# Substitutions in an antibody Fv against a ribonuclease H-like protein

The target was the 14.7 kDa ribonuclease H-like protein.

Target sequence: MSKIISYSDGASRGNPGKAAIGIVLVGENKKTLREHSQTIGIATNNQAEYRAIIKALELAQDYTDDVECFLDSELIVKQLNREYKTKNLKLRELQRVVRQKEETFIRVTYKHVRRINPFIQRADELANLALDAL

Starting Fv, with its heavy and light chains each numbered sequentially: VH: EVKLVESGGGLVKPGGSLKLSCAASGFSFIQYYMSWVRQTADKRLEWVASISQDGNTYYSGSVKGRFTISRDIARNILYLQMSSLRSEDTAMYYCARGGTGTKILDYWGQGTLVTVSA VL: DVVVTQTPLSLPVSLGDQASISCRSSQSLLNSNGVTRLEWYLQKPGQSPKLLIYKVSNRYSGVPDRFSGSGSGTDFTLKISRVEAEDLGVYYCFQSLTYPLTFGGGTKLEIK

Folding the sequences together gives this model.
């Protein structure tokens, strides 16, 4: 199984507010393998980011057992990498779901990426298109 | 590059104690399930103990109550404190890295030999 | 405890032969997520064990495609389509579903 790169973004119009997620899965040659967008109801920004990761892992398991996940949220990356404790109860529950999804892979890693990355911009665009369609 | 180096093995009398160390590099130590596995002279492999990313510990029945797995995250060192050693504990002890969400052992060190004899 | 039983214990072959190793578990290795937790390791002479196959049939990175794993439930098989000299050593199956984690007894692949 080849390594797959996941870019995900959670968007919320209000904190909390109407929210959506966008995911881009990319292969070794930077070729887009899958795009996904979805509304998720009312959520905070951080909740939307976690829900985007959960969906990204669900989609990635069809392609790989080794996934590298990029997010624009340094907080969520540090929480998932166990550098920060997750004290918020709703985020802890979402994190528990992430850990359960990780079990289908041999390796899942999380890295922060800045908003200038074109794949993270596409994930953001997908999330906003889903919200705009409401 | 992933690297695991075991040390601390040696010759010890029954009832004695040893502390094994495994120095790890090339990965974020806290994110991985870490294990000790031993191999006896007849080439049989036996899982000994594991520590999860969250610090939960697990032991085989043959070592529970006598061995303690622990880690120093800041220094990237895995430990196995062995006490009340028996002749059947004689083996090559391997440090092994698990997955980030699985118990699959994808990298193994070269091992350190523990010999328990009168 | 889950017991995993390998056969044969010794498997003499000529280079280029097909080889087949069986692993049977005392209970199903399927977890609640639909993933079967059966692995294969190879220990070459003078080396530590190395991961060969995981999730029954998935080749680990760098493992040649002449290695294949199959099976389900409690019965599993590792096949080598054309044995090469670098394939010699001891093969172990491993269940990673439940504690205590357990290895099979090993199968020594050796030249006739």
């Amino acid at each position: 199984m080849s390594k797959i790169i996941s870019y995900s973004d959670g968007a919320s119009r209000g904190n909390p507010g109407k929210a959506a997620i966008g995911i881009v899965l990319v292969g070794e040659n930077k070729k887009t393998l899958r795009e996904h967008s979805q509304t998720i109801g009312i959520a905070t920004n951080n909740q939307a980011e976690y829900r985007a990761i959960i969906k990204a892992l669900e989609l990635a398991q069809d392609y790989t057992d080794d996934v590298e996940c990029f997010l624009d949220s340094e907080l969520i990356v540090k929480q998932l990498n166990r550098e920060y404790k997750t004290k918020n109860l709703k985020l802890r529950e979402l994190q528990r779901v992430v850990r359960q999804k990780e079990e289908t892979f041999i390796r899942v890693t999380y890295k922060h990426v800045r908003r200038i990355n074109p794949f993270i911009q596409r994930a953001d665009e997908l999330a906003n298109l889903a919200l705009d369609a409401l | 590059e992933v690297k695991l180096v075991e040390s601390g093995g040696g010759l010890v009398k029954p009832g004695g104690s040893l502390k094994l160390s495994c120095a790890a590099s090339g990965f974020s130590f806290i994110q991985y399930y870490m294990s000790w596995v031993r191999q006896t002279a007849d080439k049989r492999l036996e899982w000994v103990a594991s520590i999860s990313q969250d610090g939960n510990t697990y032991y085989s029945g043959s070592v529970k109550g006598r061995f303690t797995i622990s880690r120093d995250i800041a220094r990237n060192i895995l430990y196995l404190q062995m006490s009340s050693l028996r002749s059947e504990d004689t083996a090559m002890y391997y440090c092994a890295r698990g997955g980030t969400g699985t118990k699959i052992l994808d990298y193994w060190g070269q091992g350190t030999l523990v010999t328990v004899s009168a | 405890d889950v017991v995993v039983t390998q056969t044969p214990l010794s498997l003499p072959v000529s280079l280029g032969d097909q080889a087949s190793i069986s692993c049977r578990s005392s209970q199903s290795l399927l977890n609640s997520n639909g993933v079967t937790r059966l692995e294969w390791y190879l220990q070459k002479p003078g080396q530590s064990p190395k991961l060969l196959i995981y999730k029954v049939s998935n080749r680990y990175s760098g493992v040649p495609d002449r290695f294949s794993g199959s099976g389900s439930g409690t019965d599993f098989t590792l096949k080598i389509s054309r044995v090469e000299a670098e394939d010699l050593g001891v093969y172990y199956c491993f269940q990673s579903l439940t504690y205590p984690l357990t290895f099979g007894g090993g199968t020594k692949l050796e030249i006739k």

All structures here were computer models, and every effect on binding was predicted by scoring them rather than measured.

Trial 1. Heavy Asp106→Tyr replaced a CDR-H3 residue that formed a salt bridge with target Arg107. Predicted affinity decreased sharply, so the starting design remained the running best. The variant could not be placed reliably on the target, probably because bulky, neutral tyrosine cannot balance the arginine's charge.

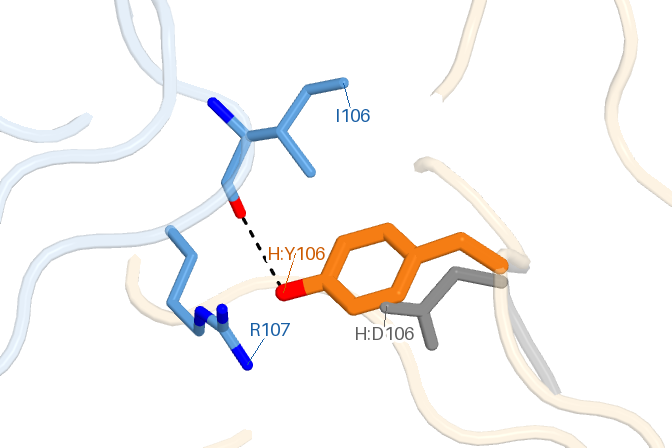
Heavy Asp106→Tyr, with the old side chain in gray, the new one in orange, and target Ile106 and Arg107 in blue. In every panel, a dashed line is a polar contact in that particular model; the text follows the consensus of the predictions, so the two can differ.

Trial 2. Heavy Ile104→Tyr changed a CDR-H3 side chain that rested against target Ile106. The variant was far inferior to the running best by the score. Its binding arrangement was uncertain, but the contact between two isoleucines may have left no room for an aromatic ring.

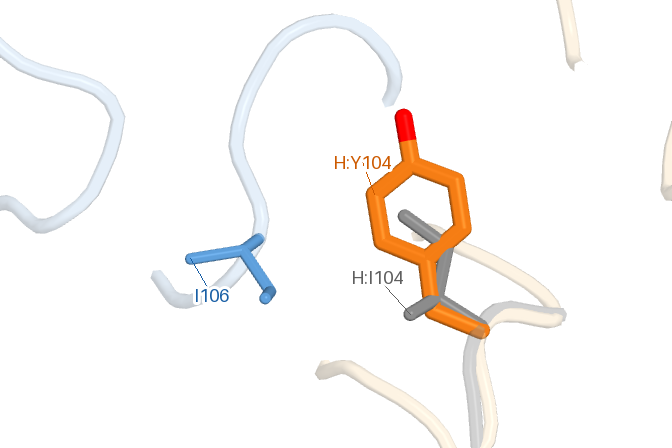
Heavy Ile104→Tyr beside target Ile106.

Trial 3. Heavy Thr100→Ser in CDR-H3 came with light Asn58→Lys in CDR-L2. The threonine had leaned on target Arg107 and hydrogen-bonded to the backbone of target Val108, while the asparagine hydrogen-bonded to target Asp65. Predicted affinity was essentially unchanged, and neither substitution was kept. Serine retained the Val108 bond, and its backbone bonded to that of target Ile106; lysine only grazed Asp65. A small hydroxyl side chain seemed sufficient at heavy 100.

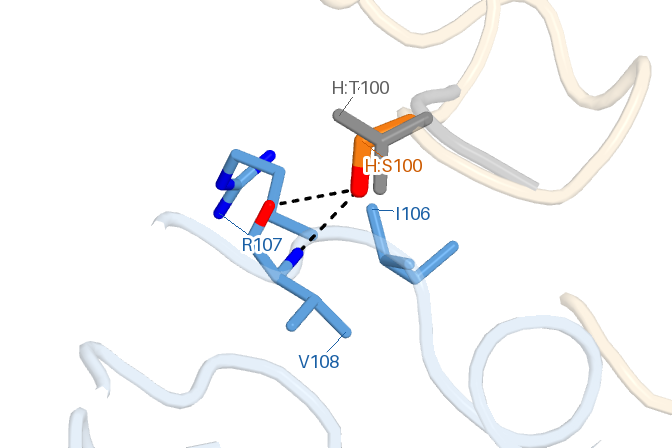
Heavy Thr100→Ser with target Ile106, Arg107 and Val108.

Trial 4. Light Arg37→Asn shortened a CDR-L1 residue that hydrogen-bonded to the backbone of target Glu103. The result was about level with the running best, which stayed. Asparagine made no lasting target contact, and light Asn58 lost its bond to target Asp65, suggesting that these bonds had brought little net benefit.

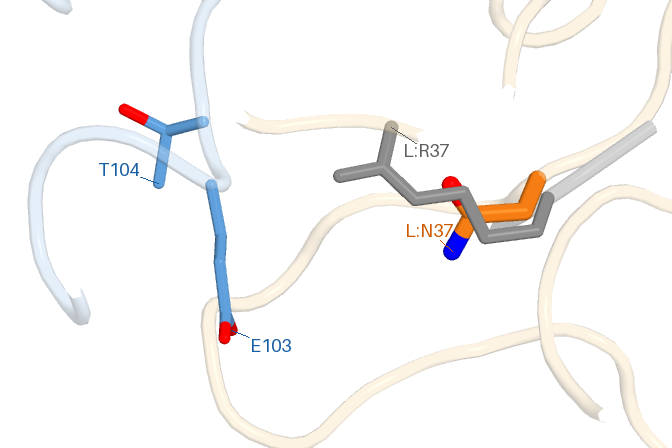
Light Arg37→Asn near target Glu103 and Thr104.

Trial 5. Heavy Thr102→Glu altered a CDR-H3 residue lying against target Glu103. Predicted affinity decreased, and threonine stayed. No dependable complex emerged, though repulsion between the new carboxylate and the target's glutamate was a plausible cause.

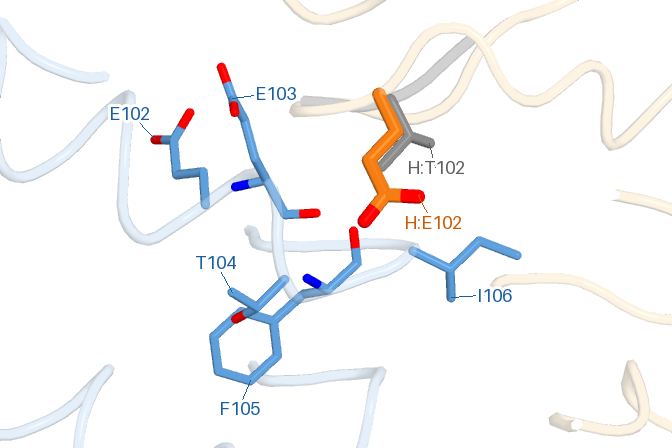
Heavy Thr102→Glu alongside target Glu102 through Ile106.

Trial 6. Heavy Thr100→Val, light Asn33→His and light Tyr54→Asp were combined. The threonine had contacted target Arg107 and Val108, the CDR-L1 asparagine had hydrogen-bonded to target Glu103, and the framework tyrosine had touched and hydrogen-bonded to target Asp65. By the score, this design was far inferior to the running best. Its contacts could not be assigned with confidence. Valine lacks a hydroxyl and aspartate could repel Asp65, but no single substitution could be blamed.

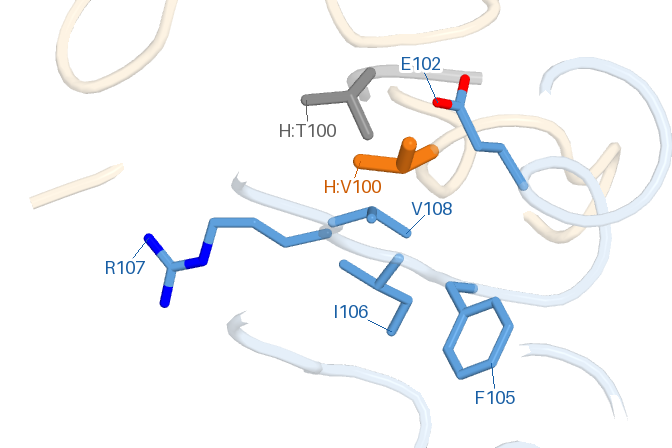
Heavy Thr100→Val with target Glu102 and Phe105 through Val108.

Trial 7. Heavy Asp54→Lys reversed the charge of a CDR-H2 residue salt-bridged to target Arg82. A large decrease in predicted affinity followed, and aspartate was retained. Modelling gave no trustworthy placement, presumably because an attraction had become a repulsion between positive charges.

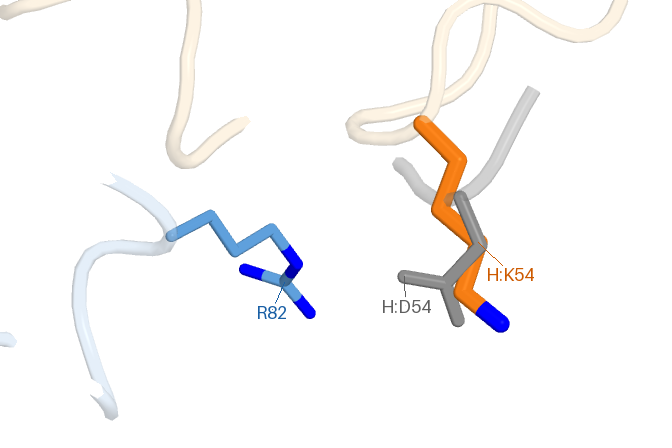
Heavy Asp54→Lys beside target Arg82.

Trial 8. Heavy Gly101→Ala accompanied light Tyr54→Gln. The CDR-H3 glycine had brushed target Glu102 and Glu103, and the tyrosine had hydrogen-bonded to target Asp65. Predicted affinity hardly moved, and the running best stood. Alanine settled against Glu102, while glutamine kept the Asp65 bond and reached target Ile106. Heavy Ile30 lost contact with target Arg82, so gains and losses may have cancelled.

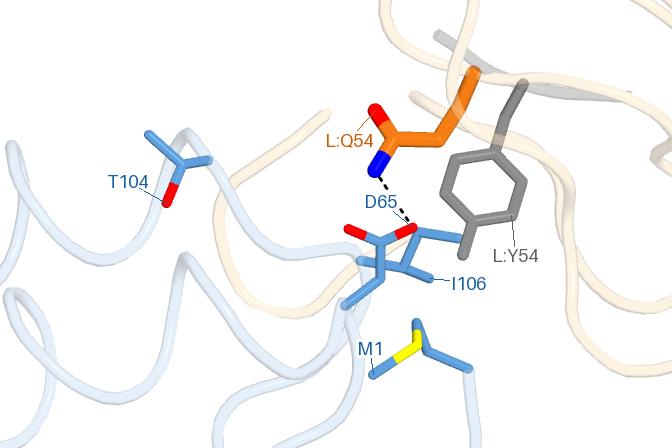
Light Tyr54→Gln among target Met1, Asp65, Thr104 and Ile106.

Trial 9. Heavy Gly101→Thr put a branched side chain where glycine had skimmed target Glu102 and Glu103. The variant was inferior by the score and was dropped. Threonine pressed against Glu102, and light Asn33 gained contact with target Gln100. These added contacts did not explain the decrease; branching may have strained the loop.

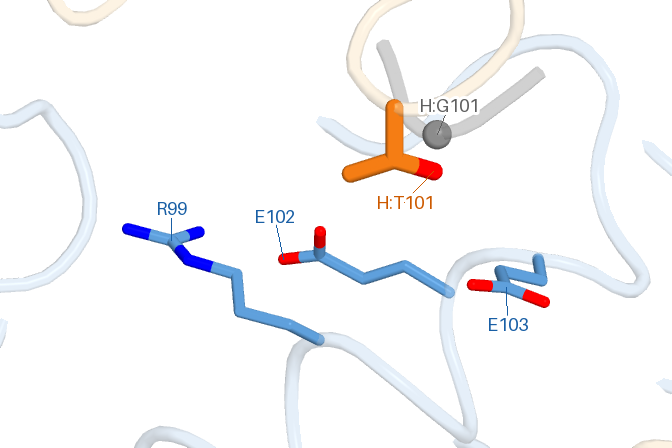
Heavy Gly101→Thr near target Arg99, Glu102 and Glu103.

Trial 10. Light Asn58→Arg was paired with light Pro100→Leu. The asparagine had hydrogen-bonded to target Asp65, whereas the CDR-L3 proline had no consistent target contact. Predicted affinity increased, and both substitutions entered the running best. Arginine only grazed Asp65, leucine found no regular partner, and heavy Ile30 came away from target Arg82, so direct contacts left the gain unexplained. Longer-range attraction to Asp65 or altered loop shape might have contributed.

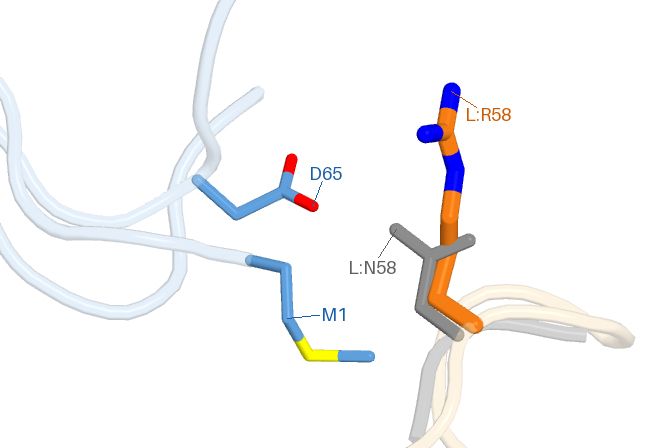
Light Asn58→Arg with target Met1 and Asp65.

Trial 11. Heavy Gly99→Asn added a side chain at a CDR-H3 position that scarcely reached target Ile106. Relative to the new running best, predicted affinity decreased, so glycine stayed. Asparagine lay against Ile106 and hydrogen-bonded to its backbone. However, heavy Thr100 lost its own backbone bond to Ile106, and both it and heavy Tyr32 lost contact with target Arg107. The new interactions apparently displaced more valuable ones.

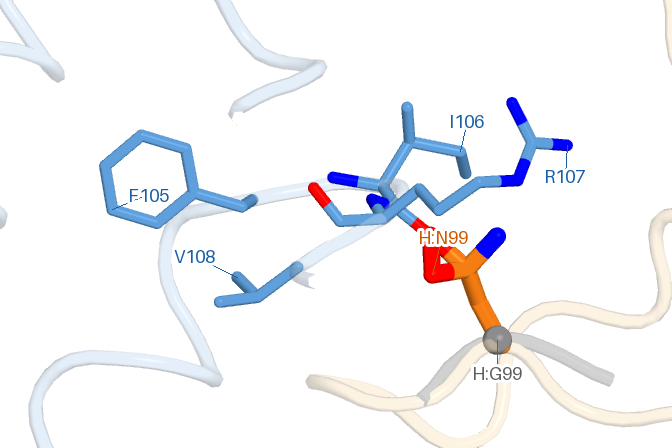
Heavy Gly99→Asn alongside target Phe105 through Val108.

Trial 12. Heavy Gly99→Leu, light Arg58→Ile and light Tyr60→Phe came together. Glycine and arginine had lightly touched target Ile106 and Asp65, respectively, and the CDR-L2 tyrosine had rested on Ile106. The combination proved far inferior by the score and was discarded. No convincing complex was obtained. Crowding at heavy 99 would fit trial 11, although either light-chain substitution could also have mattered.

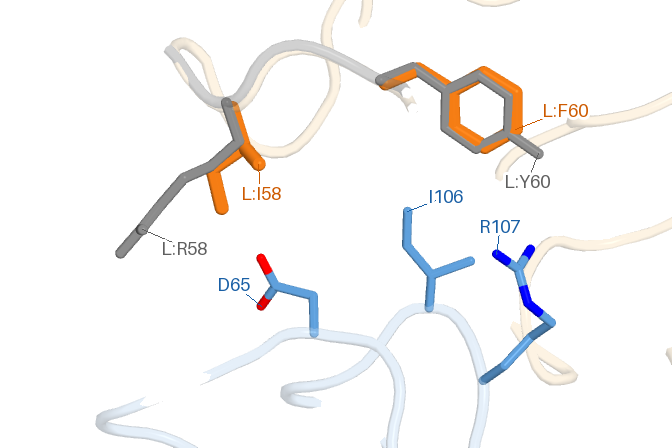
Light Arg58→Ile and Tyr60→Phe, overlaid on the earlier design's pose, with target Asp65, Ile106 and Arg107.

Trial 13. Heavy Gly99→His and heavy Thr100→Leu enlarged adjacent residues. Glycine had made marginal contact with target Ile106, while threonine had touched target Arg107 and bonded to the backbones of target Ile106 and Val108. Predicted affinity decreased steeply, leaving the running best in place. The binding geometry was unresolved, but added bulk and the missing hydroxyl may have disrupted the loop's close fit against the target backbone.

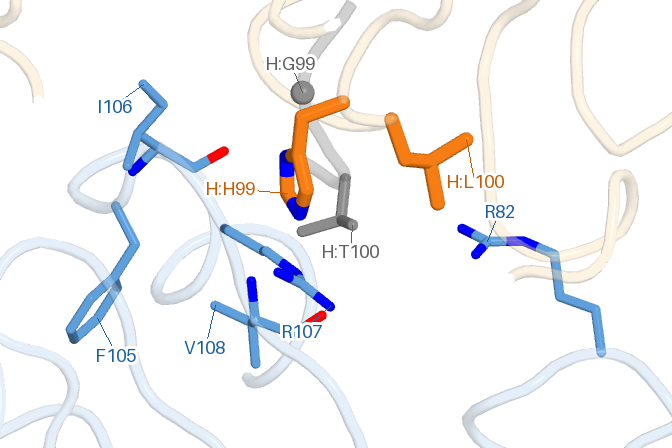
Heavy Gly99→His and Thr100→Leu with target Arg82 and Phe105 through Val108.

Trial 14. Light Arg37→Tyr exchanged the residue bonded to the backbone of target Glu103 for an aromatic one. This design was far superior by the score and became the running best. Tyrosine preserved that bond, and light Asn33 traded its Glu103 bond for contact with target Thr104. Heavy Ile30 returned to target Arg82, to which heavy Gln31 now hydrogen-bonded. The rigid ring may have held its hydrogen-bond donor more firmly than arginine had, helping to seat both chains.

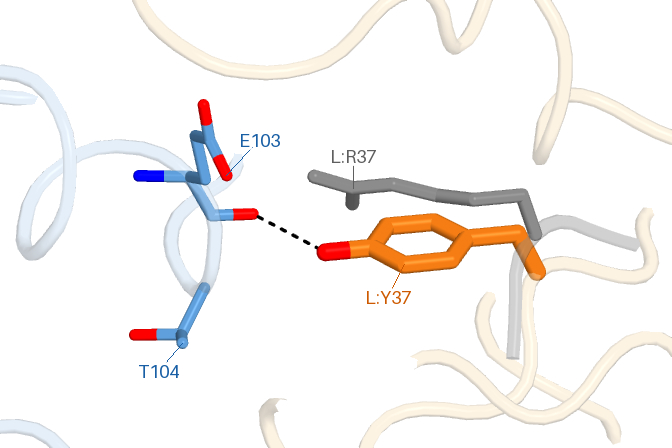
Light Arg37→Tyr near target Glu103 and Thr104.

Trial 15. Heavy Gly101→Ala, heavy Asp106→Ser and light Tyr37→His were tried jointly. Glycine had brushed target Glu102, Glu103, Phe105 and Ile106; aspartate had paired with target Arg107; and tyrosine had bonded to the Glu103 backbone. Predicted affinity decreased greatly, and none was kept. Alanine lay against both glutamates, but serine and histidine lost their predecessors' bonds. Light Lys55 also lost its salt bridge to target Asp65, and light Asn33 left target Thr104. Since alanine had been tolerated in trial 8, the other two substitutions were likelier causes.

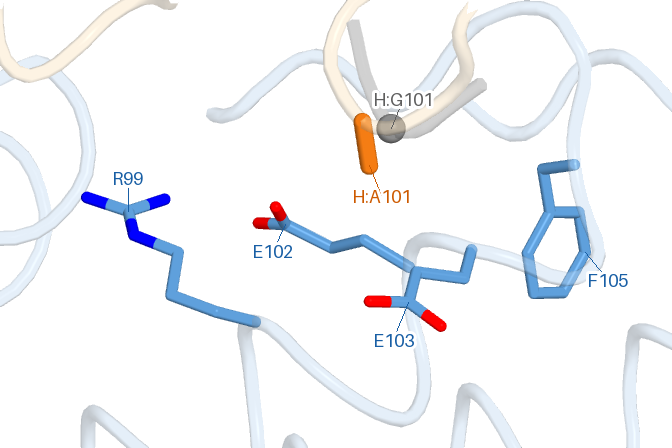
Heavy Gly101→Ala among target Arg99, Glu102, Glu103 and Phe105.

Trial 16. Heavy Thr102→Ser and Lys103→Arg in CDR-H3 were combined with light Tyr99→Pro in CDR-L3. Of the old residues, only threonine had consistently touched the target, at Glu103. Predicted affinity increased, and all three were carried forward. Serine hydrogen-bonded to the backbone of target Phe105, and light Tyr60 gained contact with target Met1, while arginine and proline made no persistent target contacts. The serine bond was a plausible contributor, though its effect was not isolated.

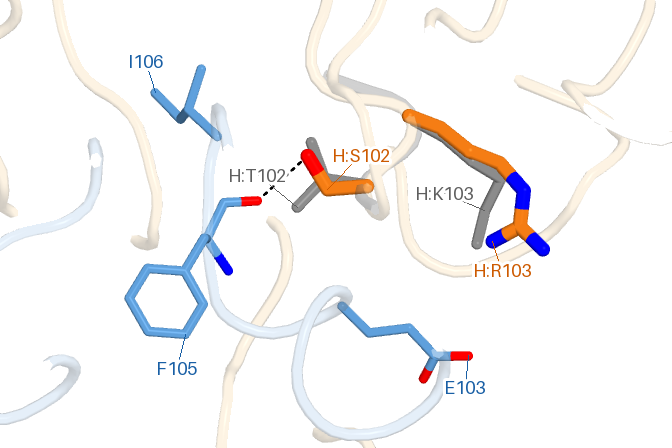
Heavy Thr102→Ser and Lys103→Arg with target Glu103, Phe105 and Ile106.

The design from trial 16 was the overall best, far superior to the start by the score and with a confidently predicted interface. It carried heavy Thr102→Ser and Lys103→Arg, together with light Arg37→Tyr, Asn58→Arg, Tyr99→Pro and Pro100→Leu.

Final sequence: VH: EVKLVESGGGLVKPGGSLKLSCAASGFSFIQYYMSWVRQTADKRLEWVASISQDGNTYYSGSVKGRFTISRDIARNILYLQMSSLRSEDTAMYYCARGGTGSRILDYWGQGTLVTVSA VL: DVVVTQTPLSLPVSLGDQASISCRSSQSLLNSNGVTYLEWYLQKPGQSPKLLIYKVSRRYSGVPDRFSGSGSGTDFTLKISRVEAEDLGVYYCFQSLTPLLTFGGGTKLEIK

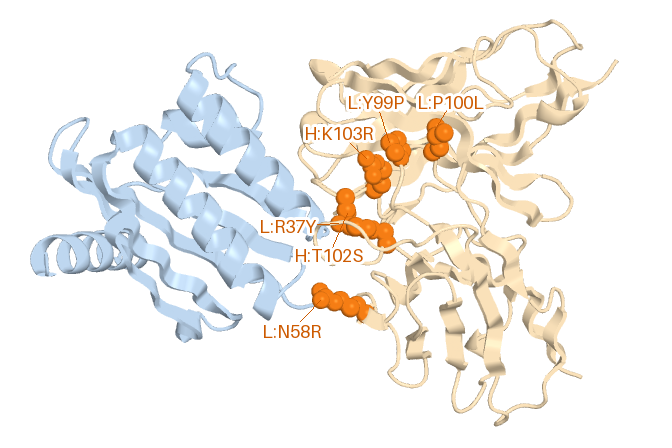
The whole final complex, with the target in pale blue, the binder in pale orange and side chains that differ from the start as orange spheres.

Against this target, the predictions favored complementary charges: aspartates at heavy 54 and 106 facing target Arg82 and Arg107, and light Lys55 and Arg58, both salt-bridged to target Asp65 in the final model. They also favored a compact CDR-H3 along target Phe105 through Val108, with glycine at heavy 99, glycine or perhaps alanine at heavy 101, small hydroxyl side chains at heavy 100 and 102, and isoleucine at heavy 104 against target Ile106. Tyrosine at light 37, bonded to the backbone of target Glu103, gave the clearest gain from a single substitution, and a neutral hydrogen-bond donor appeared to suit light 54. The predictions disfavored breaking the heavy-chain salt bridges, introducing like charges beside target Arg82 or Glu103, and adding bulk where CDR-H3 met the target, even when that bulk made new contacts.